Interviewer: The target is hydroxyacylglutathione hydrolase-like protein from Amniota, possibly a single domain of it: MKVKVIPVLEDNYMYLLIEERSRDAVAVDAAVPKRLLDIVRREAVELRALLTTHHHWDHARGNEELARLCPGLRVFGADERIGGLTHPVTHGQELFGSIRVRCLRTPGHTSGHVCYFAWEDESPDAPALFSVPRL

The starting minibinder is: MPSPAQIILRLRGEVDGEKVDVKDLKKAIEKVLKRKGFKIERIFGENSTVLVLKLKSKSPARPEYAIEVLEEIIKEIKKLR

Predicted complex (target, then binder):
Amino acid sequence: MKVKVIPVLEDNYMYLLIEERSRDAVAVDAAVPKRLLDIVRREAVELRALLTTHHHWDHARGNEELARLCPGLRVFGADERIGGLTHPVTHGQELFGSIRVRCLRTPGHTSGHVCYFAWEDESPDAPALFSVPRL
Amino acid sequence: MPSPAQIILRLRGEVDGEKVDVKDLKKAIEKVLKRKGFKIERIFGENSTVLVLKLKSKSPARPEYAIEVLEEIIKEIKKLR
Repeated sequence: MKVKVIPVLEDNYMYLLIEERSRDAVAVDAAVPKRLLDIVRREAVELRALLTTHHHWDHARGNEELARLCPGLRVFGADERIGGLTHPVTHGQELFGSIRVRCLRTPGHTSGHVCYFAWEDESPDAPALFSVPRL
Repeated sequence: MPSPAQIILRLRGEVDGEKVDVKDLKKAIEKVLKRKGFKIERIFGENSTVLVLKLKSKSPARPEYAIEVLEEIIKEIKKLR
């Protein structure tokens, strides 16, 4: 699994997880969907899912636009207030696909704020935990 | 068994609404990493408002351990001021 780190706005980030064999991709937070889709097109990948860490607008404000532009996109998150949410998740839940994901409550946060642990079963690439705590 | 785990971590240059020097955040993080068998693999962003790091375990690690390391980092940073 390859990870692209995408700086957006002044101090925020989006992440694109790429499974190179299938060309499937998973995004983590979509604050700037146009920028994300430009990269998806440039990388020639298929965006299958969006993982949302919490409901705050600087992480989730682009969710509904992205879902409209990508029919069939699955939008995951642990907070009902997350825009475009299609697949509610809870602590300990595993998501199956080309990229495997385990949902984990962010330490010191409510159940509506999660980290995502992502990996591929047969990849030499390191698994990754994505966390954006607010202290 | 798979490779060492990594943590992609974004922090703001403040704690409890009070600004902190991002260099002090990095030092606090490094103290925990040395104790927990992680290292800073890469810095994606470091300025007066944000610190974005890739942390990597020196040996294979389970997700639960990565969360424990994150918890220890948060505790150590809260000690700043």

Designer: All the structures and binding effects here are computed predictions, and none is measured.

Interviewer: What comes of changing the binder's R to Y at position 10 and P to A at position 63?

Designer: Predicted binding is much stronger, and this mutant becomes the reference, the design that further edits build on. In strand 1, Y10 keeps arginine's hydrogen bond to the target's D11 backbone, loses the one to N12, and adds ring packing against Y13. In helix 2, A63 touches the target's F117, as proline does. Either edit could account for the gain.

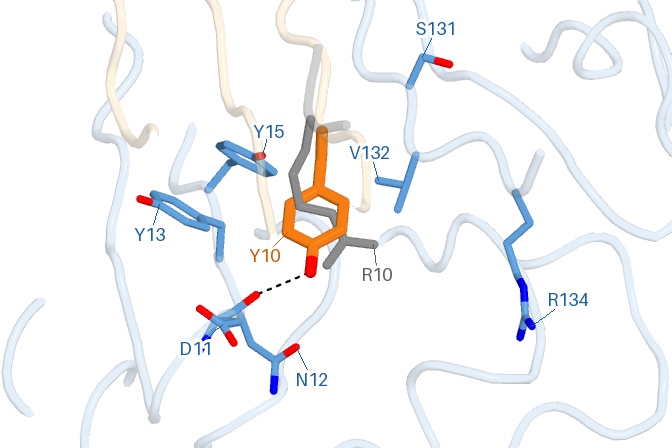
R to Y at position 10, with the old side chain gray, the new one orange, and target residues including D11, N12 and Y13 blue. Dashes in these pictures mark polar contacts in a single prediction; only those that persist from model to model count as bonds in the text.

Interviewer: And R to F at position 12, with V to R at position 50?

Designer: That ranks far worse. R12 only grazes the target's D11, while F12 lies against its V132 and R134. In strand 3, R50 keeps valine's contact with the target's D11 and adds a salt bridge to D58. These apparent gains leave the drop unexplained.

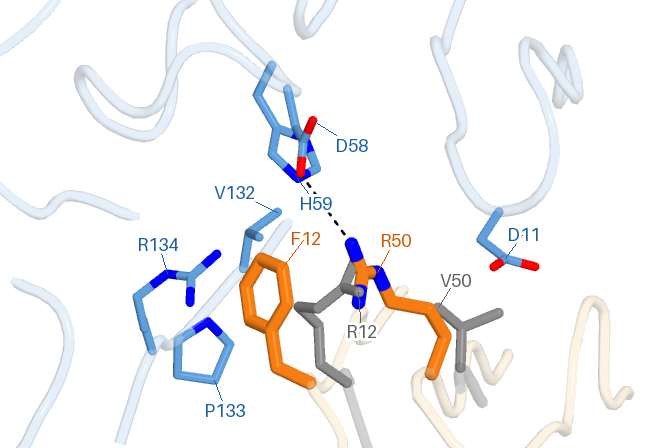
R to F at position 12 and V to R at position 50, near target D11, D58, V132 and R134.

Interviewer: How about D to E at position 16 and K to E at position 78?

Designer: The calculation strongly disfavors them. The binder's loop residue D16 makes a backbone hydrogen bond with the target's L135, and K78 in helix 2 rests against that same leucine. Neither glutamate keeps its predecessor's contact, which may loosen this end of the interface.

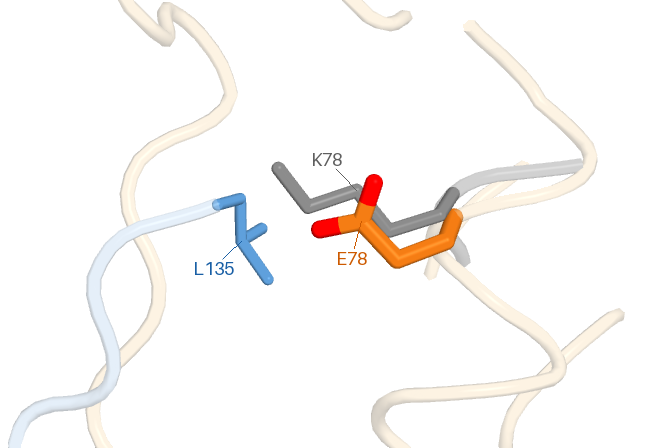
K to E at position 78, beside target L135.

Interviewer: What about P to A at position 2 and I to Q at position 7?

Designer: Predicted binding is much weaker. In the binder's opening loop, A2 loses a faint contact with the target's S123. In strand 1, I7 packs against the target's L129, whereas Q7 only skims F117, A126 and P127, and the pose moves. A polar amide probably suits this greasy patch poorly.

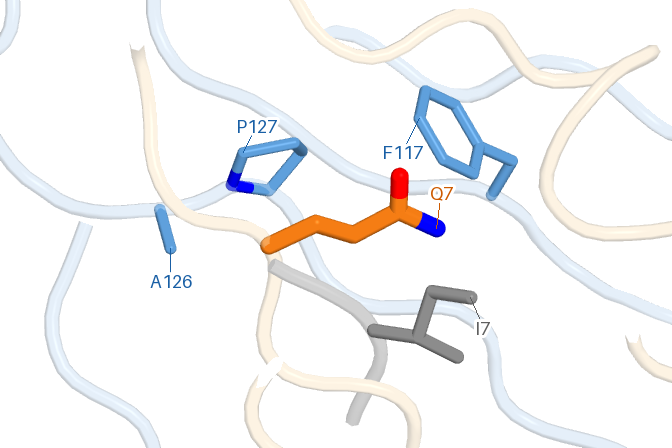
I to Q at position 7, near target F117, A126 and P127, with the old binder overlaid on the new pose.

Interviewer: Suppose we change Y to F at position 10 and A to P at position 63?

Designer: The mutant ranks far worse. Lacking the hydroxyl, F10 loses the hydrogen bond to the target's D11 backbone, though it gains packing with N12 and H59. The restored P63 still meets the target's F117. The cost could lie in the missing hydroxyl, a proline constraining the helix, or both.

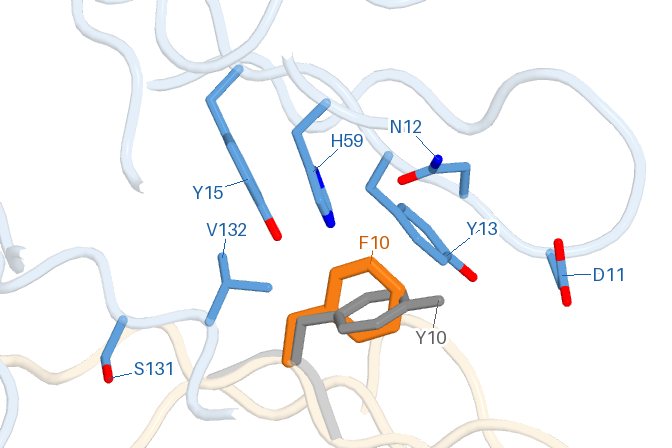
Y to F at position 10, among target D11, N12, Y13 and H59.

Interviewer: And I to Y at position 8, with E to I at position 71?

Designer: It is predicted to bind more weakly. In strand 1, Y8 keeps isoleucine's contacts with the target's Y15 and F130 and also reaches V3, V5 and A128. Helix position 71 meets the target's P107 either way. However, the binder's I67 leaves the target's C115 and L129, so the larger ring may come at the helix's expense.

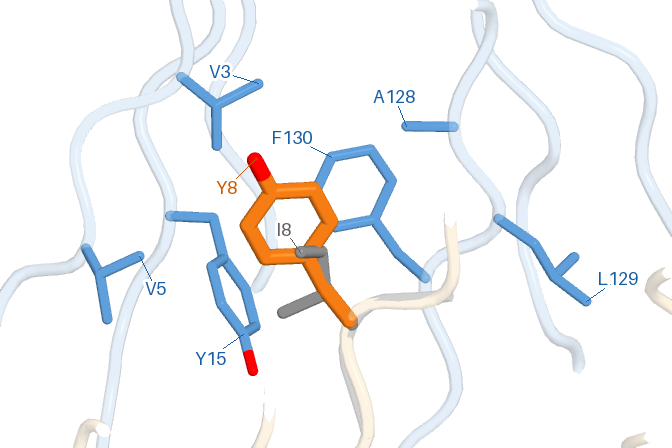
I to Y at position 8, facing target V3, V5, Y15 and F130.

Interviewer: What do P to L at position 4 and L to Y at position 9 do?

Designer: They are predicted to diminish binding sharply. Loop position 4 stays at the fringe of the interface. L9 sits against the target's S131 and P133, but Y9 merely brushes S131, suggesting that the bulkier ring fits poorly there.

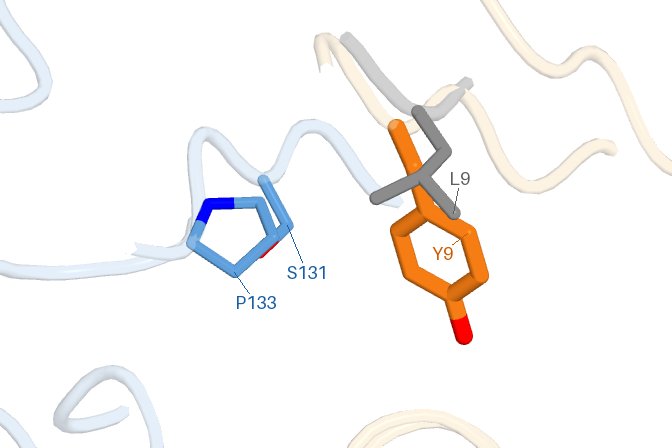
L to Y at position 9, beside target S131 and P133.

Interviewer: How do V to A at position 15 and A to G at position 63 fare?

Designer: They rank far worse. In the reference, V15 in strand 1 grazes the target's L135, and A63 touches its F117. The mutant cannot be placed reliably, so its contacts are unknown. Trimming both side chains might destabilize the binder, especially with a flexible glycine in a helix.

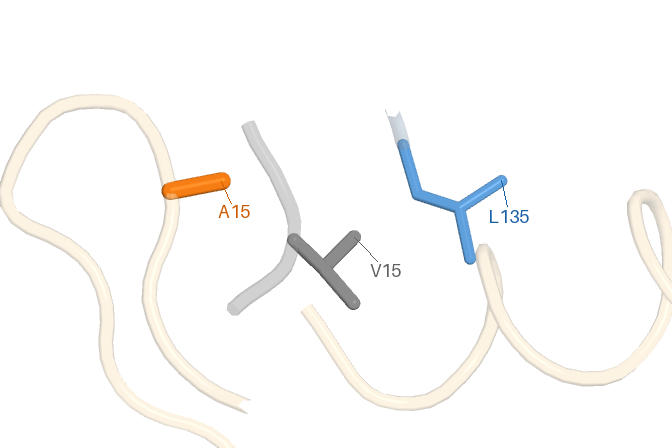
V to A at position 15, near target L135, with the mutant overlaid on the earlier design's pose.

Interviewer: What about G to I at position 45 and E to D at position 64?

Designer: Predicted binding is weaker. In strand 2, I45 loses glycine's glancing contact with the target's Y13, while D64 in helix 2 preserves the salt bridge to its R102. The pose shifts, with the binder's I8 replacing Q6 opposite the target's P127 backbone. Which edit is responsible is unclear.

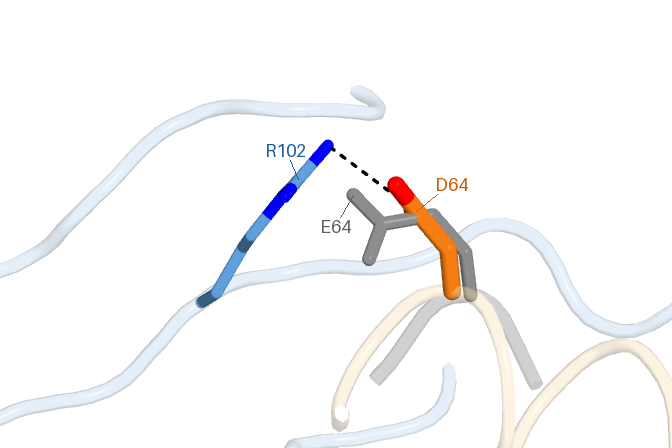
E to D at position 64, beside target R102.

Interviewer: And A to G at position 61, with K to M at position 78?

Designer: This pair is heavily disfavored by the calculation. Loop residue G61 gives up a light touch on the target's F117, and M78 retains lysine's packing against its L135. The binder's F44 also loses a backbone hydrogen bond to the target's Y13, but the local changes hardly explain so large a drop.

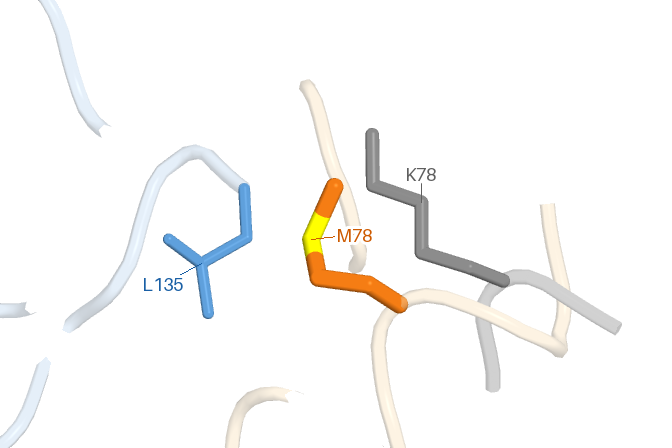
K to M at position 78, next to target L135.

Interviewer: What if N to S at position 47 accompanies K to E at position 78?

Designer: The mutant is predicted to bind much more weakly. In strand 2, position 47 goes from no steady contact to grazing the target's D11. E78 trades packing with the target's L135 for a hydrogen bond to H109. The pose moves, and the binder's D16 loses its backbone bond to that leucine, again suggesting that holding it matters.

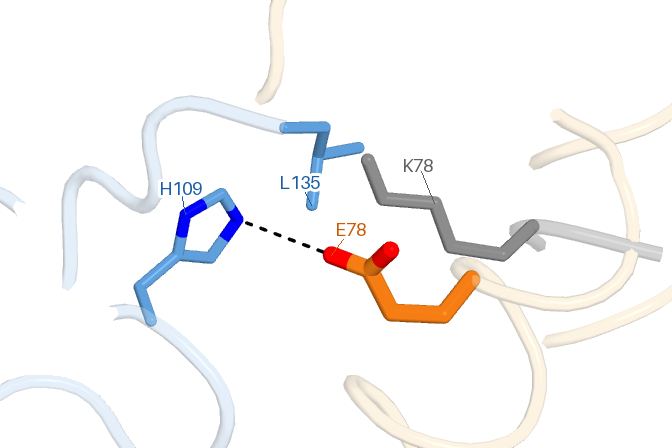
K to E at position 78, with target H109 and L135.

Interviewer: How about G to I at position 13 and E to R at position 46?

Designer: They are predicted to boost binding, and both carry forward into the new reference. I13 packs against the target's P133, where glycine makes no steady contact, and its branched side chain suits a strand. Position 46 in strand 2 has no steady target contact either way, though an indirect contribution remains possible.

Strand 1 also slides two residues along the target. The binder's I8 takes over Q6's backbone pairing, Y10 enters the target patch around Y15 and F130, and the binder's R12 now pairs with the target's S131 and bonds to D11 and N12.

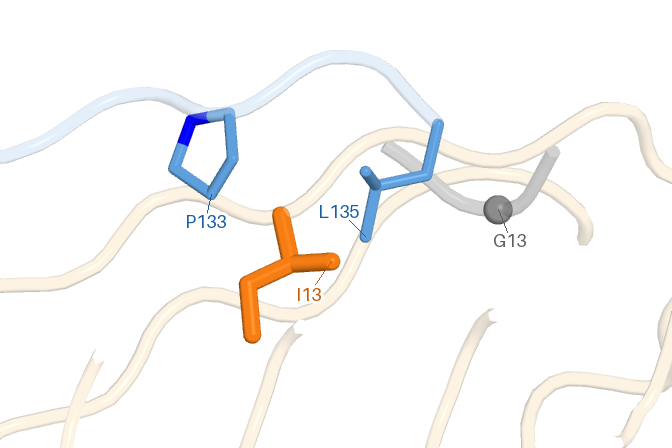
G to I at position 13, near target P133 and L135, with the old binder overlaid on the new pose.

Interviewer: From there, what do D to E at position 16 and V to L at position 52 give?

Designer: Weaker predicted binding. E16 keeps the backbone bond to the target's L135 and adds a salt bridge to R134. In strand 3, L52 meets the target's Y13, as valine does. But the binder's R12 loses its salt bridge to the target's D11 and its hydrogen bond to N12, which may outweigh the gain.

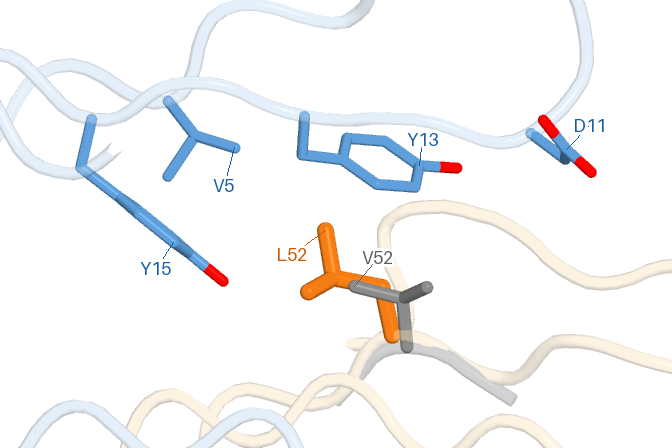
V to L at position 52, near target V5, D11, Y13 and Y15.

Interviewer: And F to Y at position 44, with N to T at position 47?

Designer: The ranking is essentially unchanged, so the reference stays. In strand 2, either ring packs against the target's V5 and Y13, suggesting that the hydroxyl is tolerated. T47 loses asparagine's hydrogen bond to the target's D11, with no evident net cost to the pair.

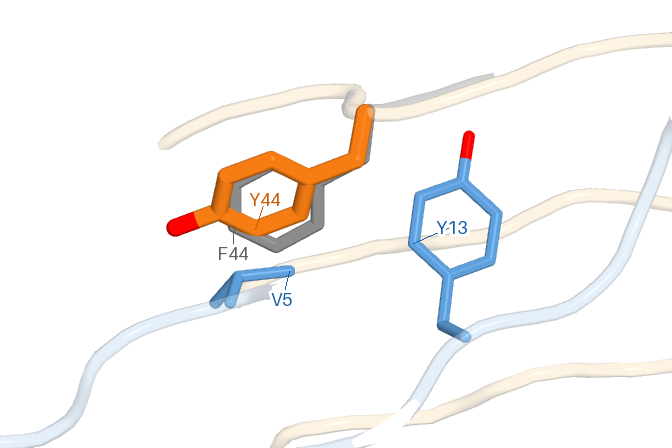
F to Y at position 44, beside target V5 and Y13.

Interviewer: What happens with R to F at position 12 and V to L at position 52?

Designer: The calculation disfavors it. F12 packs among the target's N12, Y13, H59 and V132, but cannot reproduce arginine's salt bridge to D11 or its side-chain hydrogen bonds. L52 reaches the target's Y15 as well as Y13. The lost polar bonds are a plausible cause, although both mutants carrying L52 rank worse.

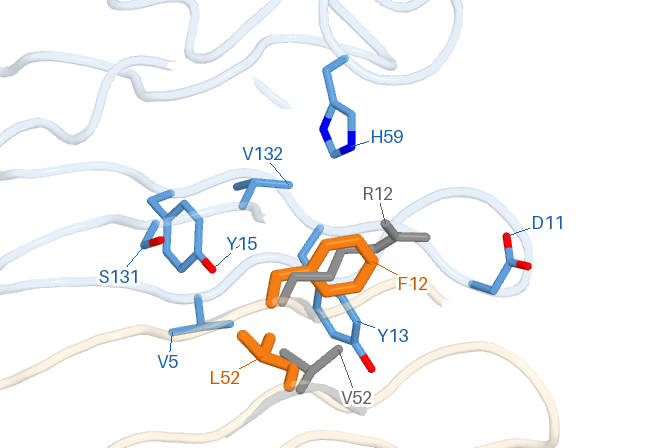
R to F at position 12 and V to L at position 52, among target D11, Y13, Y15 and H59.

Interviewer: Suppose we change L to H at position 11 and I to M at position 74?

Designer: Predicted binding is far weaker. Strand position 11 switches its packing from the target's S131 to P133. In helix 2, I74 nestles among the target's P107, P133 and L135, while M74 scarcely reaches P133. Losing that compact hydrophobic fit probably hurts, as may the more polar histidine.

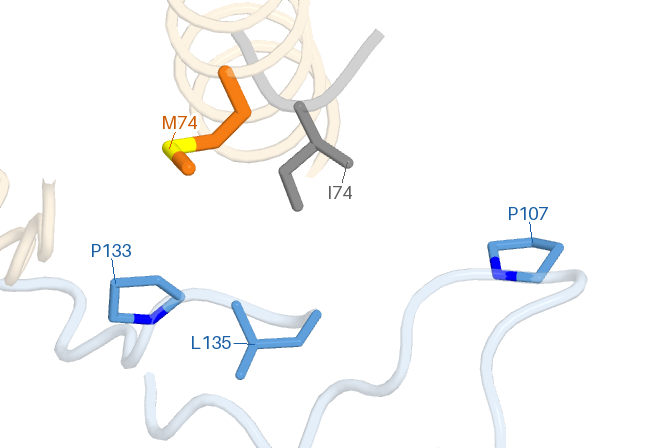
I to M at position 74, near target P107, P133 and L135.

Interviewer: How do E to L at position 14 and E to R at position 71 fare?

Designer: They rank worse. In strand 1, L14 keeps the backbone bonds to the target's P133 and L135 and removes a like-charge approach to D58, but forfeits the salt bridge to R134. R71 still touches the target's P107. The binder's R12 also loses its salt bridge to the target's D11, so poorer charge pairing may be the cause.

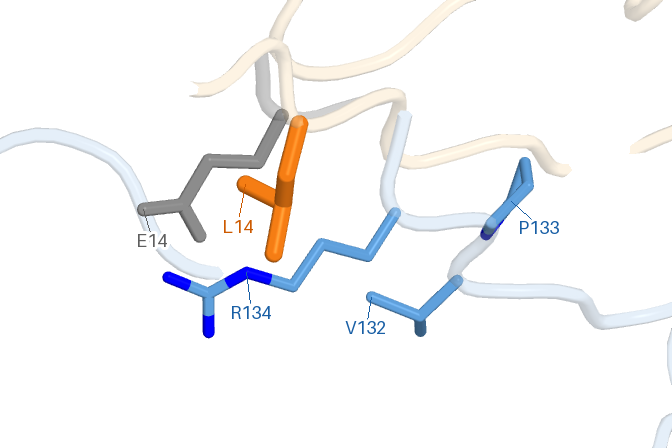
E to L at position 14, alongside target V132, P133 and R134.

Interviewer: What about Y to W at position 10 and R to Q at position 81?

Designer: That mutant is predicted to bind more weakly. W10 keeps tyrosine's contacts except with the target's A128, while Q81, at the binder's end, largely loses arginine's contact with the target's L135. The binder's I13 and I74 also lose packing with the target's P133 and P107, respectively, perhaps because the larger ring disturbs the fit.

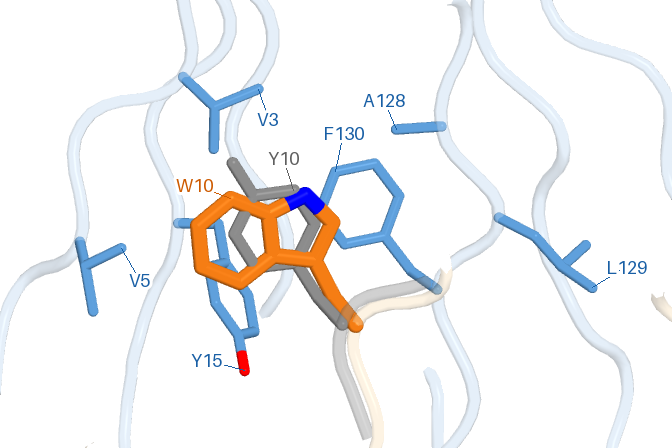
Y to W at position 10, among target V3, V5, Y15, A128 and F130.

Interviewer: And L to Q at position 11, with A to Y at position 66?

Designer: It ranks far worse. Leucine's packing against the target's S131 fades to a light touch with Q11. In helix 2, A66 grazes the target's L129, whereas Y66 rests on its F117. The binder's I8 loses its backbone bond to the target's L129, so the polar glutamine or bulky tyrosine may unsettle the strand.

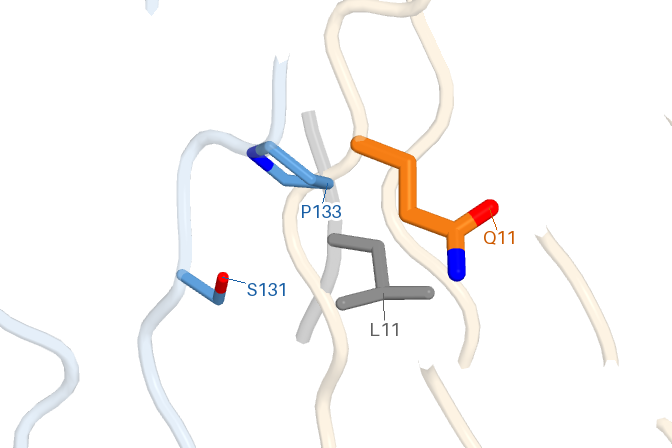
L to Q at position 11, beside target S131 and P133.

Interviewer: Which design ranks best overall?

Designer: The one combining R to Y at position 10, G to I at position 13, E to R at position 46 and P to A at position 63. It ranks far better than the start, with a confidently predicted interface: MPSPAQIILYLRIEVDGEKVDVKDLKKAIEKVLKRKGFKIERIFGRNSTVLVLKLKSKSPARAEYAIEVLEEIIKEIKKLR

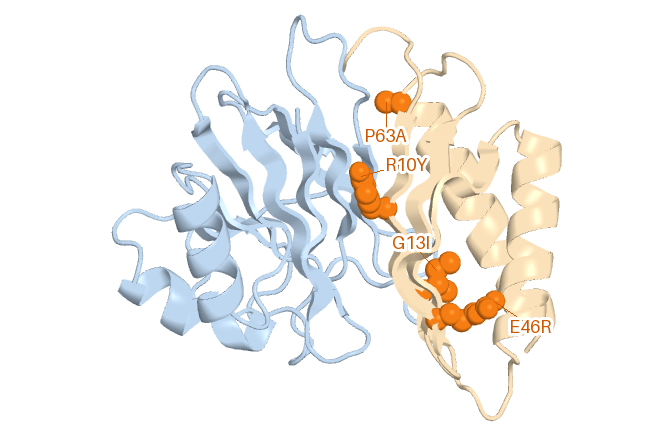
The whole final complex, with the target pale blue, the binder pale orange, and side chains that differ from the start as orange spheres.

Interviewer: So what does this target want from a binder?

Designer: The predictions favor a strand that pairs its backbone along the target from P127 to L135, with side chains matched to each patch. Binder positions 8, 9, 11 and 13 supply aliphatic packing, and Y10 covers the target's hydrophobic V3, V5, Y15 and F130. Charges meet their opposites, with binder R12 at target D11 and binder E14 at target R134.

Beside the strand, either F or Y at binder position 44 suits the target's V5 and Y13. The favored helix has alanine at position 63 and hydrophobic I67, L70, I74 and I77 over the target's L104, P107, L129 and L135, with binder D16 and R81 also holding that last leucine.

The predictions disfavor polar replacements for the strand's aliphatic residues, larger rings at positions 8 to 10, glycine at 61 or 63, and losing hold of the target's D11 or L135. Because the edits come in pairs, these individual preferences remain inferences. Above all, the predictions argue against adding a local contact at the expense of the strand's pairing or the helix's packing.